Reading an antibody interface on a glutaredoxin domain-containing protein

The surface this antibody Fv covers is a helix and its neighbouring loops on a glutaredoxin domain-containing protein from Gammaproteobacteria. The helix offers phenylalanines, an asparagine and a histidine, flanked by arginines, and the loops mix charged and hydrophobic side chains. The structures and binding changes described here are a computational model's predictions, not experimental observations.

Target sequence: MNKTSPRVTLYSTRQCGYCRQAKAFLQKKKVPFAEYDVERNRRAFNEFHRAGGRGVPLIVIGNRSFNGFQPKQLEKALRAAGFNV

Starting design: VH: EVQLQESGPSLVKPSQTLSLTCSVTGDSVTSLGWSWIRKFPGNKLEYMGYIFLSGRTNYHPSLKSRISITRDTSKNQYYLQLNSVTTEDTATYYCARVDLVYWGQGTSVTVSS VL: DIVLTQSPATLSVTPGDSVSLSCRASQSIDDALHWYQQKSHESPRLLIKYVDILLSGIPSRFSGSGSGTDFTLSINSVETEDFGMYFCQQSYTDTLTFGGGTKLEIK

Co-folded model of the target and the binder:
Amino acid sequence: MNKTSPRVTLYSTRQCGYCRQAKAFLQKKKVPFAEYDVERNRRAFNEFHRAGGRGVPLIVIGNRSFNGFQPKQLEKALRAAGFNV
Amino acid sequence: EVQLQESGPSLVKPSQTLSLTCSVTGDSVTSLGWSWIRKFPGNKLEYMGYIFLSGRTNYHPSLKSRISITRDTSKNQYYLQLNSVTTEDTATYYCARVDLVYWGQGTSVTVSS
Amino acid sequence: DIVLTQSPATLSVTPGDSVSLSCRASQSIDDALHWYQQKSHESPRLLIKYVDILLSGIPSRFSGSGSGTDFTLSINSVETEDFGMYFCQQSYTDTLTFGGGTKLEIK
Repeated sequence: MNKTSPRVTLYSTRQCGYCRQAKAFLQKKKVPFAEYDVERNRRAFNEFHRAGGRGVPLIVIGNRSFNGFQPKQLEKALRAAGFNV
Repeated sequence: EVQLQESGPSLVKPSQTLSLTCSVTGDSVTSLGWSWIRKFPGNKLEYMGYIFLSGRTNYHPSLKSRISITRDTSKNQYYLQLNSVTTEDTATYYCARVDLVYWGQGTSVTVSS
Repeated sequence: DIVLTQSPATLSVTPGDSVSLSCRASQSIDDALHWYQQKSHESPRLLIKYVDILLSGIPSRFSGSGSGTDFTLSINSVETEDFGMYFCQQSYTDTLTFGGGTKLEIK
């Protein structure tokens, strides 16, 4: 049951291989998400840092944050949040 | 554990270029970002600038014409170059991770004839 | 540039006293305000990020409050190791700036 899916946000940079993989993963799974470049957007950098980010990508699902791109972990977290993935 | 250490000259003559090195252990200089900060006599701190993962830099506007921050990933080091120094550049220079959690011990630089 | 004005410039106290240090911004900076301690011959130490998020390993006697333009660092029952300089710093814009500092010294 996917009644109230939380917001998914990808914090990234342009020259980041794992960020491209994370983006492709979310797109393939048809998960809606916002993407922000932390190097070019100070507000995004502050959000990233406040959420505990130390490197990119950082994926935030609701109030939980996930450092790096680990597809099995991300899949599990998305299912727990109500996404059909 | 993340550790940073500044190195370079303690005395530089006016009009010369100040060059400092920050050696990083326990983290990669390509992790996210690395910065330079200085403390003037009288306890005033100035954030000089930083270099990001992509190599993109951001500099304090007052220094933009004479500052350069670069890195060497093979040595896990990043660098400060400050051109055309004056006695007003006399300060303790710190390197720090961009989140400002880890700082070097600082290196005192005097600009004097 | 966003100017951060810290007051008082010097605060003389006896261990056990509780104190508040003020940081006022020249414009709203939301919650992008951080606090540092610097003791003699040491590097600055981040105590609190984003107004009220205490860093790991920082004693719970330190706390922060405020929003917008007015921010406060509080130390409940000052200990002897707390004497030194305290700086606020904003990250609201790409031109990061520090306040002028407050010196906490023994009375």

Binder residues carry H: or L: for the heavy or light chain and are numbered sequentially along each chain. Residues without a prefix belong to the target. Each candidate is made from, and compared with, the parent, meaning the best design so far.

At the start, H:L32, H:F52 and H:V98 gather around F45, while CDR-H2 hydrogen bonds to E39. L:Y50 and L:S91 hydrogen bond to N46, and salt bridges join L:D94 to R42 and L:D31 to R50.

The first candidate combines L:I53L with L:T93R and is predicted to weaken binding. L:I53 only grazes R50, and leucine makes no consistent contact there. L:R93 stays at the fringe of R42, like the threonine before it, while H:V98 loses its contact with F45. That loss or the added positive charge near R42 could be responsible, but the two substitutions cannot be separated.

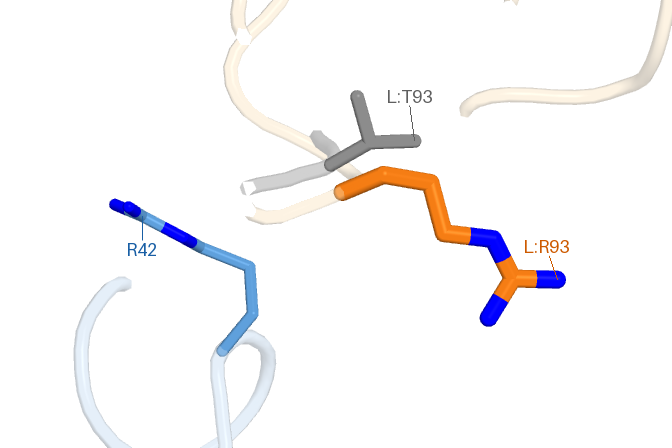
L:T93R beside R42, with the old side chain in gray, the new one in orange and the target in blue. Only one of the repeated predictions is pictured each time, with dashes for its possible hydrogen bonds; the discussion ignores those that don't recur across predictions.

Pairing H:F52Y with H:S54F is predicted to weaken binding greatly. In the parent, H:F52 rests against E39 and F45, and H:S54 touches Q15 and hydrogen bonds to E39 through both backbone and side chain. The candidate cannot be placed reliably on the target, so its contacts are unknown. Phenylalanine removes a hydroxyl that suits E39, while tyrosine adds one where there may be little room.

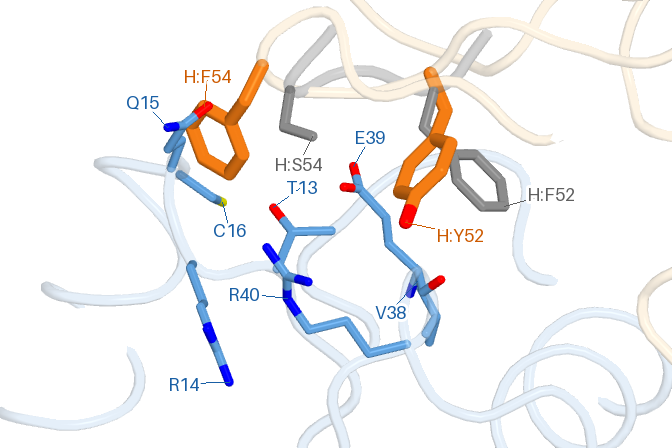
H:F52Y and H:S54F laid onto the parent's pose, near Q15, V38, E39 and R40.

H:F52I together with L:D94A is also predicted to weaken binding by a wide margin. No dependable pose emerges. Isoleucine replaces the flat ring beside E39 and F45 with a branched side chain, and alanine cannot form the salt bridge to R42. Either loss might be enough.

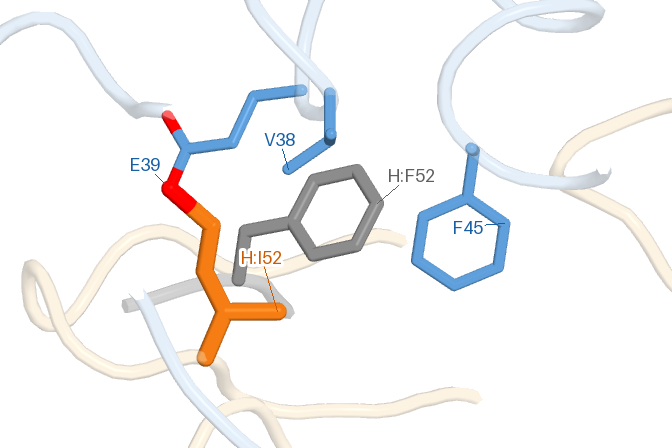
H:F52I with V38, E39 and F45.

In CDR-L1, L:D30G plus L:D31E is predicted to strengthen binding. Neither L:D30 nor its glycine replacement has a stable target contact, and L:E31 keeps the salt bridge to R50, so the contacts alone do not explain the gain. The longer glutamate may reach the arginine more comfortably, or glycine may relax the loop. Both substitutions are carried forward.

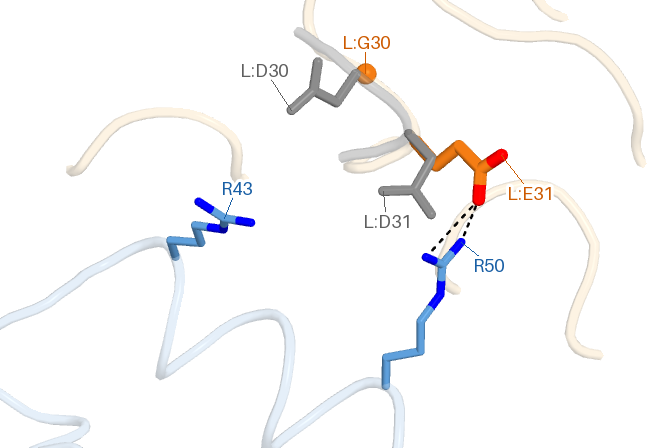
L:D31E and L:D30G with R43 and R50.

The single substitution L:S91T is predicted to strengthen binding further. Serine hydrogen bonds to N46 through its backbone and side chain, and threonine preserves that arrangement while also reaching F45. Its extra methyl group probably adds a little hydrophobic packing without displacing the hydroxyl. This candidate becomes the parent.

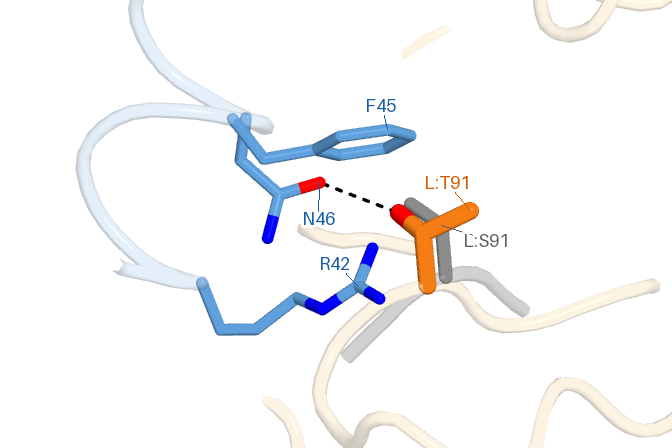
L:S91T with R42, F45 and N46.

H:L53H, on its own, is predicted to weaken binding sharply. The leucine lies against T13, with its backbone hydrogen bonded to E39. Histidine touches T13 and V56 and makes a side-chain hydrogen bond to E39, but the backbone bond is gone and the antibody sits in a different pose. The polar ring seems to fit poorly in the original arrangement, so its new contacts should not be read as additions to the old interface.

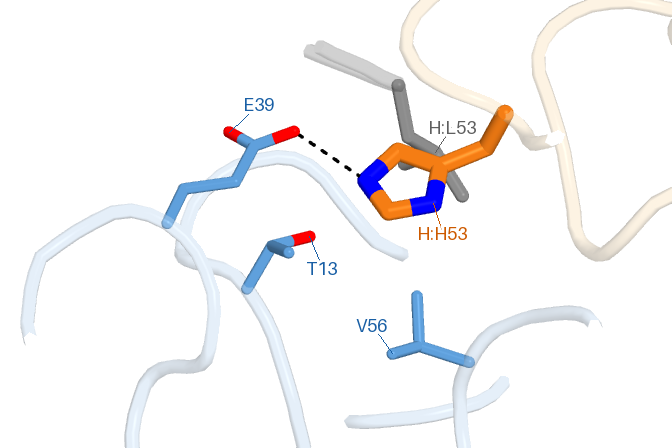
H:L53H with T13, E39 and V56.

A candidate carrying H:L32V, H:F52Y, H:V98I and L:D94S is predicted to weaken binding severely. In this parent, H:L32 contacts F48, H:F52 contacts E39 and F45, H:V98 contacts F45, and L:D94 pairs with R42. The heavy-chain substitutions look conservative, but together they reshape the surface facing the target's phenylalanines, while serine removes a complementary charge. With no trustworthy pose, the loss cannot be assigned to any one of them.

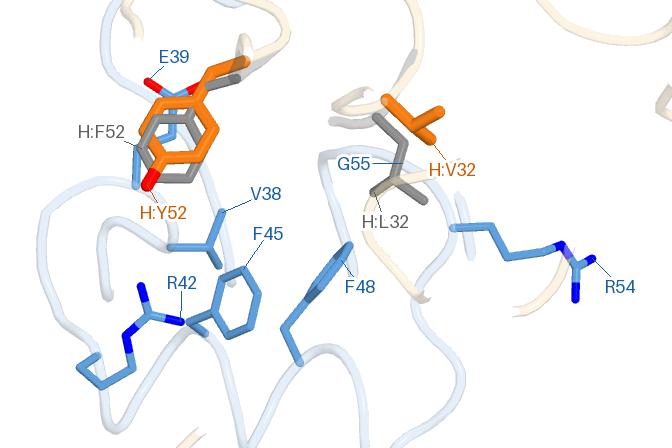
H:F52Y and H:L32V overlaid on the parent's pose, near V38, E39, F45 and F48.

With H:L32P and L:Y50F, predicted binding is about unchanged. Proline keeps leucine's contact with F48. Phenylalanine still lies along N46, H49 and R50, although it gives up tyrosine's hydrogen bonds to N46. This suggests that the ring of L:Y50 matters more than its hydroxyl, unless the two substitutions offset each other. Neither is kept.

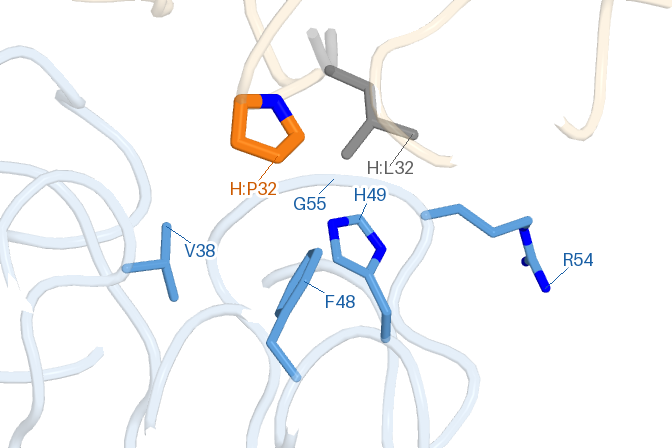
H:L32P with V38, F48, H49, R54 and G55.

L:T91W is predicted to weaken binding. Tryptophan contacts R42 and F45 and makes backbone hydrogen bonds to R42 and N46, but threonine's side-chain bond to N46 disappears. Elsewhere, H:S54 gains contact with Q15 and L:D94 with R42, while H:Y50 loses its hydrogen bond to R42 and both H:F52 and H:V98 come away from F45. The bulky indole appears to make its contacts at the heavy chain's expense.

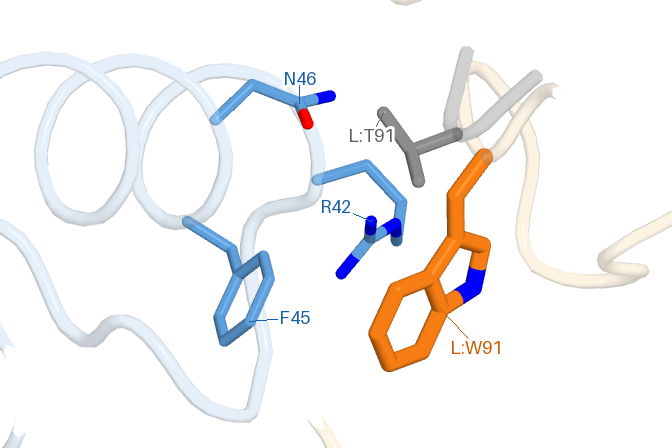
L:T91W with R42, F45 and N46.

In CDR-H1, combining H:L32I and H:G33L is predicted to weaken binding. Where leucine touches only F48, isoleucine also reaches V38, F45 and V56, and H:L33 meets F45 from a position that had no regular contact. However, H:F52 loses F45, and H:R97 ends up near the similarly charged R54. Disturbed packing and charge repulsion plausibly outweigh the added hydrophobic contact.

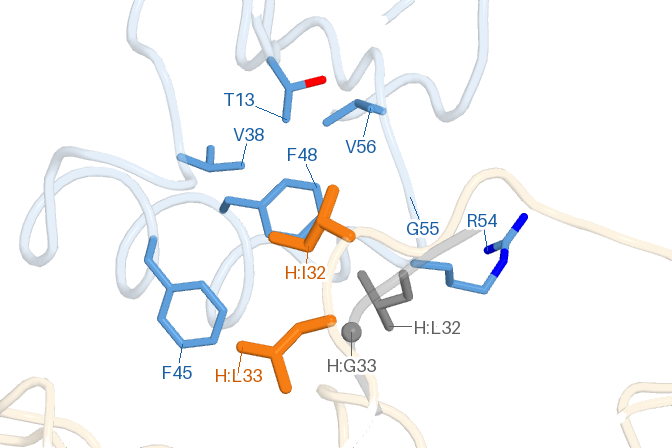
H:L32I and H:G33L near V38, F45, F48, R54 and V56.

The pair H:F52H and L:T91N is predicted to weaken binding drastically. The model finds no convincing placement for it. Histidine offers a smaller, more polar ring where H:F52 meets E39 and F45, and asparagine replaces the threonine that serves both N46 and F45. Each makes the surroundings of F45 more polar, which may be the shared problem.

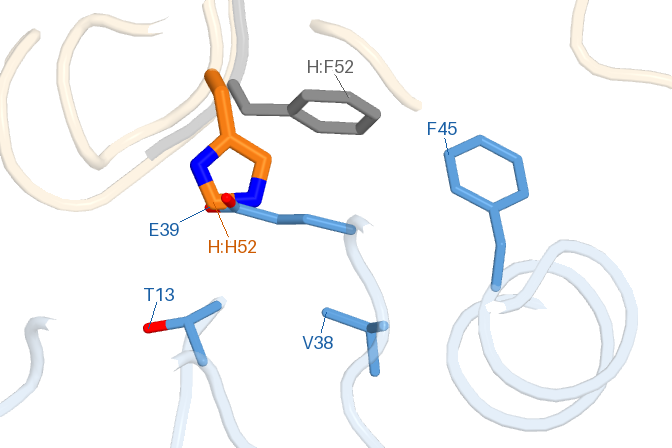
H:F52H superimposed on the parent's pose, with T13, V38, E39 and F45.

Taken together, H:S31R, H:L32K, H:R97Y and L:D52H are predicted to strengthen binding. H:R97 only skims R54, whereas H:Y97 lies against it and hydrogen bonds to it. H:K32 also contacts R54, in place of leucine's contact with F48. H:R31 remains peripheral, near R54 and G55, and L:H52, like the aspartate it replaces, has no lasting contact. Meanwhile, H:F52 gains V38 and H49, and H:R56 gains packing against E39.

Exchanging a positive side chain for an aromatic hydrogen-bonding partner beside R54 is an appealing explanation. It remains an inference, since no substitution is isolated and the same candidate adds positive charges nearby. All four enter the parent.

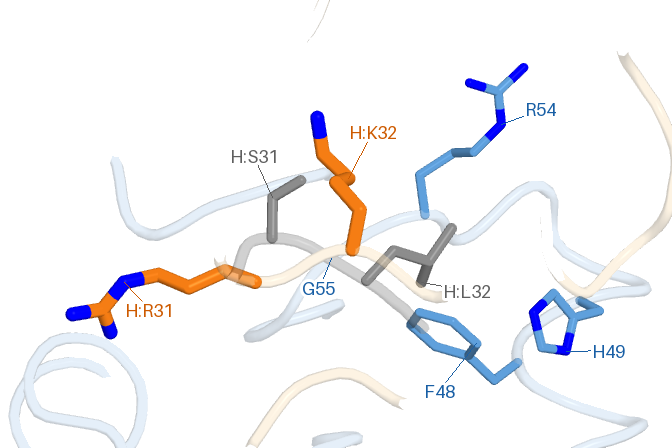
H:L32K and H:S31R with F48, H49, R54 and G55.

H:F52A alone is predicted to weaken binding greatly. The phenylalanine now spans V38, E39, F45 and H49, and with alanine there is no reliable pose. Here the loss belongs to one position, presumably because a methyl group cannot fill the space between the target's loop and helix.

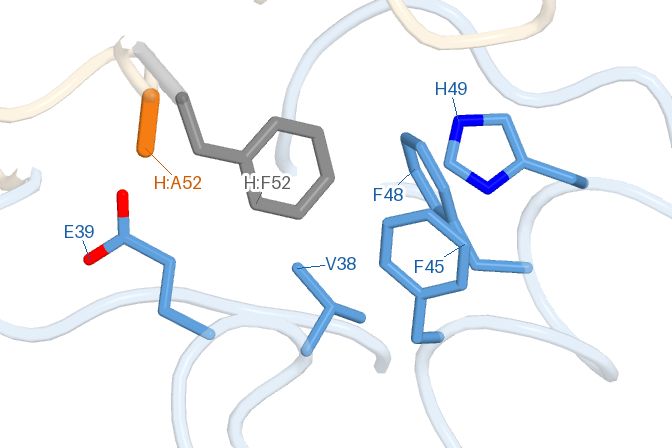
H:F52A laid onto the parent's pose, with V38, E39, F45, F48 and H49.

L:Y92M leaves predicted binding essentially level. Both tyrosine and methionine make only glancing contact with R42 and N46, so this side chain seems to contribute little despite being next to L:T91. The parent keeps its tyrosine.

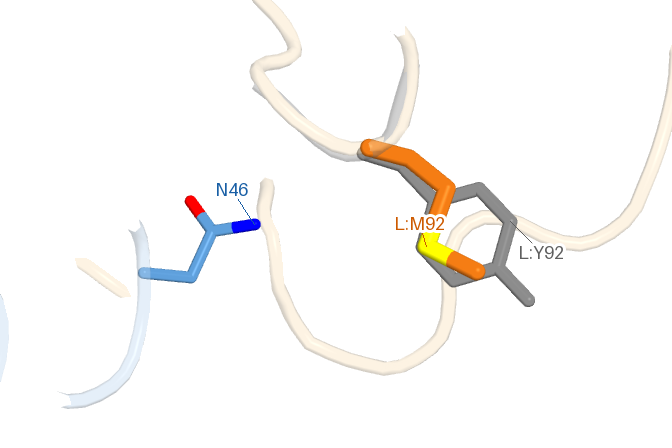
L:Y92M beside N46.

The combination of H:F52K, H:R56K, L:Y50D and L:D94E is predicted to weaken binding heavily. It removes the ring between V38 and F45 as well as the ring along N46, H49 and R50, putting charged groups in both places. The other two substitutions preserve charge but alter the side chains facing E39, R40 and R42. The aromatic losses are the likelier cause, though there is no credible pose to check this against.

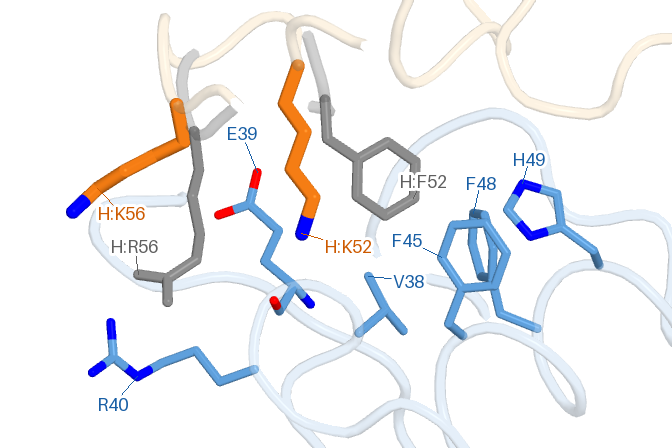
H:F52K and H:R56K overlaid on the parent's pose, near V38, E39, R40, F45 and H49.

Introducing H:N58D, H:Y97E, L:K49T and L:L96E is predicted to weaken binding steeply. In the parent, H:N58 and L:L96 sit at the edge of R42, H:Y97 engages R54, and the framework residue L:K49 hydrogen bonds to the backbone of H49. Acids might seem a natural match for those arginines, yet the candidate's placement is uncertain. Possible costs include losing the tyrosine and lysine contacts and burying carboxylates without well-positioned partners.

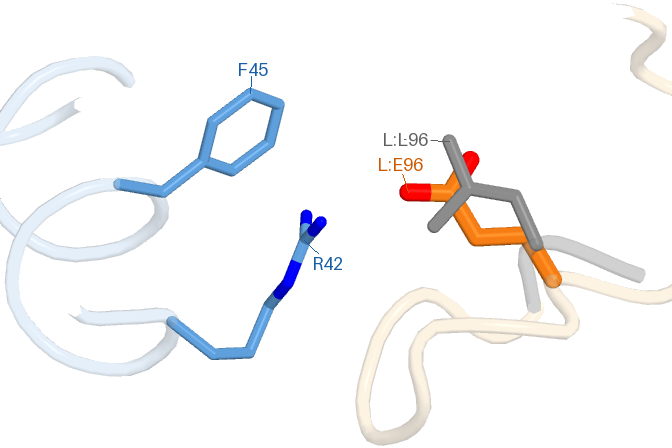
L:L96E superimposed on the parent's pose, with R42 and F45.

By itself, H:F52P is predicted to weaken binding severely. As with alanine, the model cannot settle on a complex. Proline cannot reproduce phenylalanine's reach across V38, E39, F45 and H49, and it may also distort the loop that hydrogen bonds to E39.

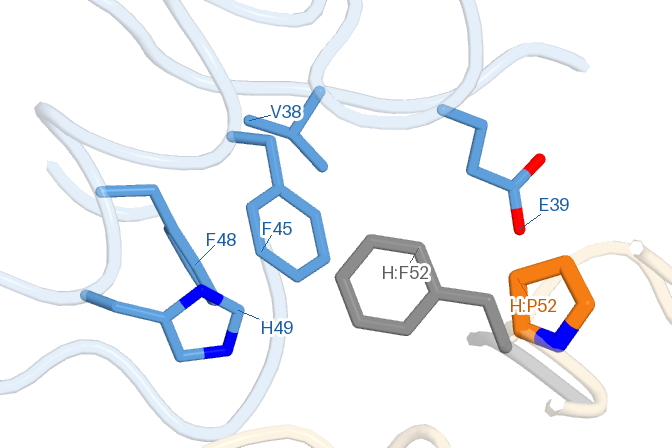
H:F52P laid onto the parent's pose, with V38, E39, F45, F48 and H49.

A candidate with H:D27F, H:F52V, H:L53M and L:Y50Q is predicted to weaken binding by a large amount. H:D27 merely brushes R54, but the others are well engaged: H:F52 between loop and helix, H:L53 at T13, V56 and E39, and L:Y50 along N46, H49 and R50. The pose is too uncertain to give new contacts. Losing H:F52 could suffice, judging by its single substitutions, although the other changes may contribute.

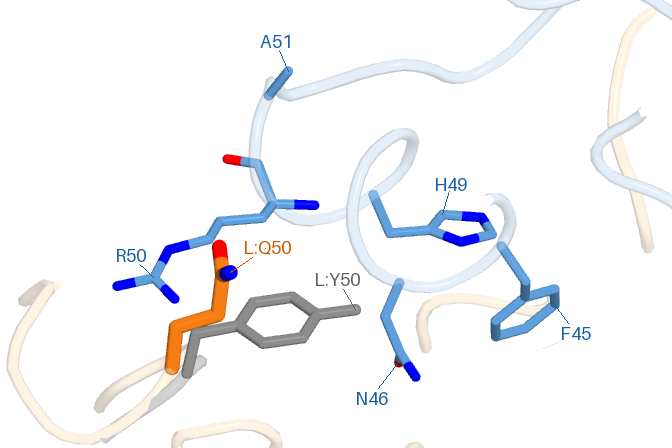
L:Y50Q overlaid on the parent's pose, near F45, N46, H49 and R50.

The best design overall carries H:S31R, H:L32K, H:R97Y, L:D30G, L:D31E, L:D52H and L:S91T. Together, these are predicted to strengthen binding greatly over the start, and the interface is modelled with confidence.

Final design: VH: EVQLQESGPSLVKPSQTLSLTCSVTGDSVTRKGWSWIRKFPGNKLEYMGYIFLSGRTNYHPSLKSRISITRDTSKNQYYLQLNSVTTEDTATYYCAYVDLVYWGQGTSVTVSS VL: DIVLTQSPATLSVTPGDSVSLSCRASQSIGEALHWYQQKSHESPRLLIKYVHILLSGIPSRFSGSGSGTDFTLSINSVETEDFGMYFCQQTYTDTLTFGGGTKLEIK

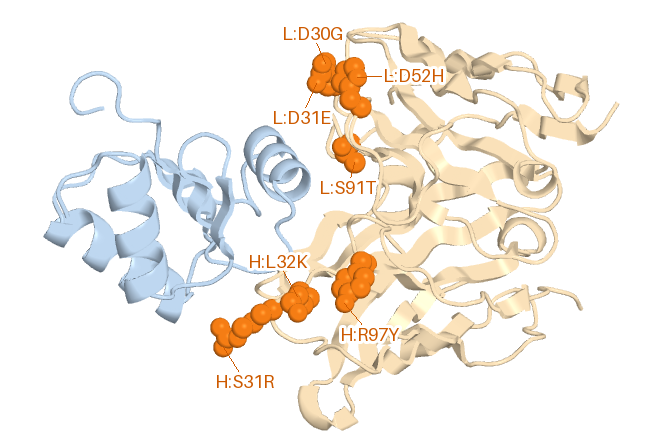
The whole final complex, with the target in pale blue, the binder in pale orange and the side chains that differ from the start as orange spheres.

Against this target, the predictions most clearly favor keeping H:F52, a nonpolar aromatic ring set among V38, E39, F45 and H49. Every candidate that replaces it fares far worse, even with tyrosine, though only alanine and proline are tested alone. Beside it, they favor leucine over histidine at H:L53, in a loop where H:L53 and H:S54 hydrogen bond to E39. At N46 they favor the small, hydroxyl-bearing L:T91, although its contact with F45 does not persist in the final design. A ring at L:Y50 also appears useful, with its hydroxyl possibly dispensable.

For the target's arginines, the favored design places acids at L:E31 and L:D94, facing R50 and R42, and the aromatic H:Y97 against R54, with the caveat that these positions are only varied alongside others. The predictions argue against adding acids wholesale just because the surface is basic, and against crowding F45 with bulky side chains that gain contacts of their own while separating it from H:F52.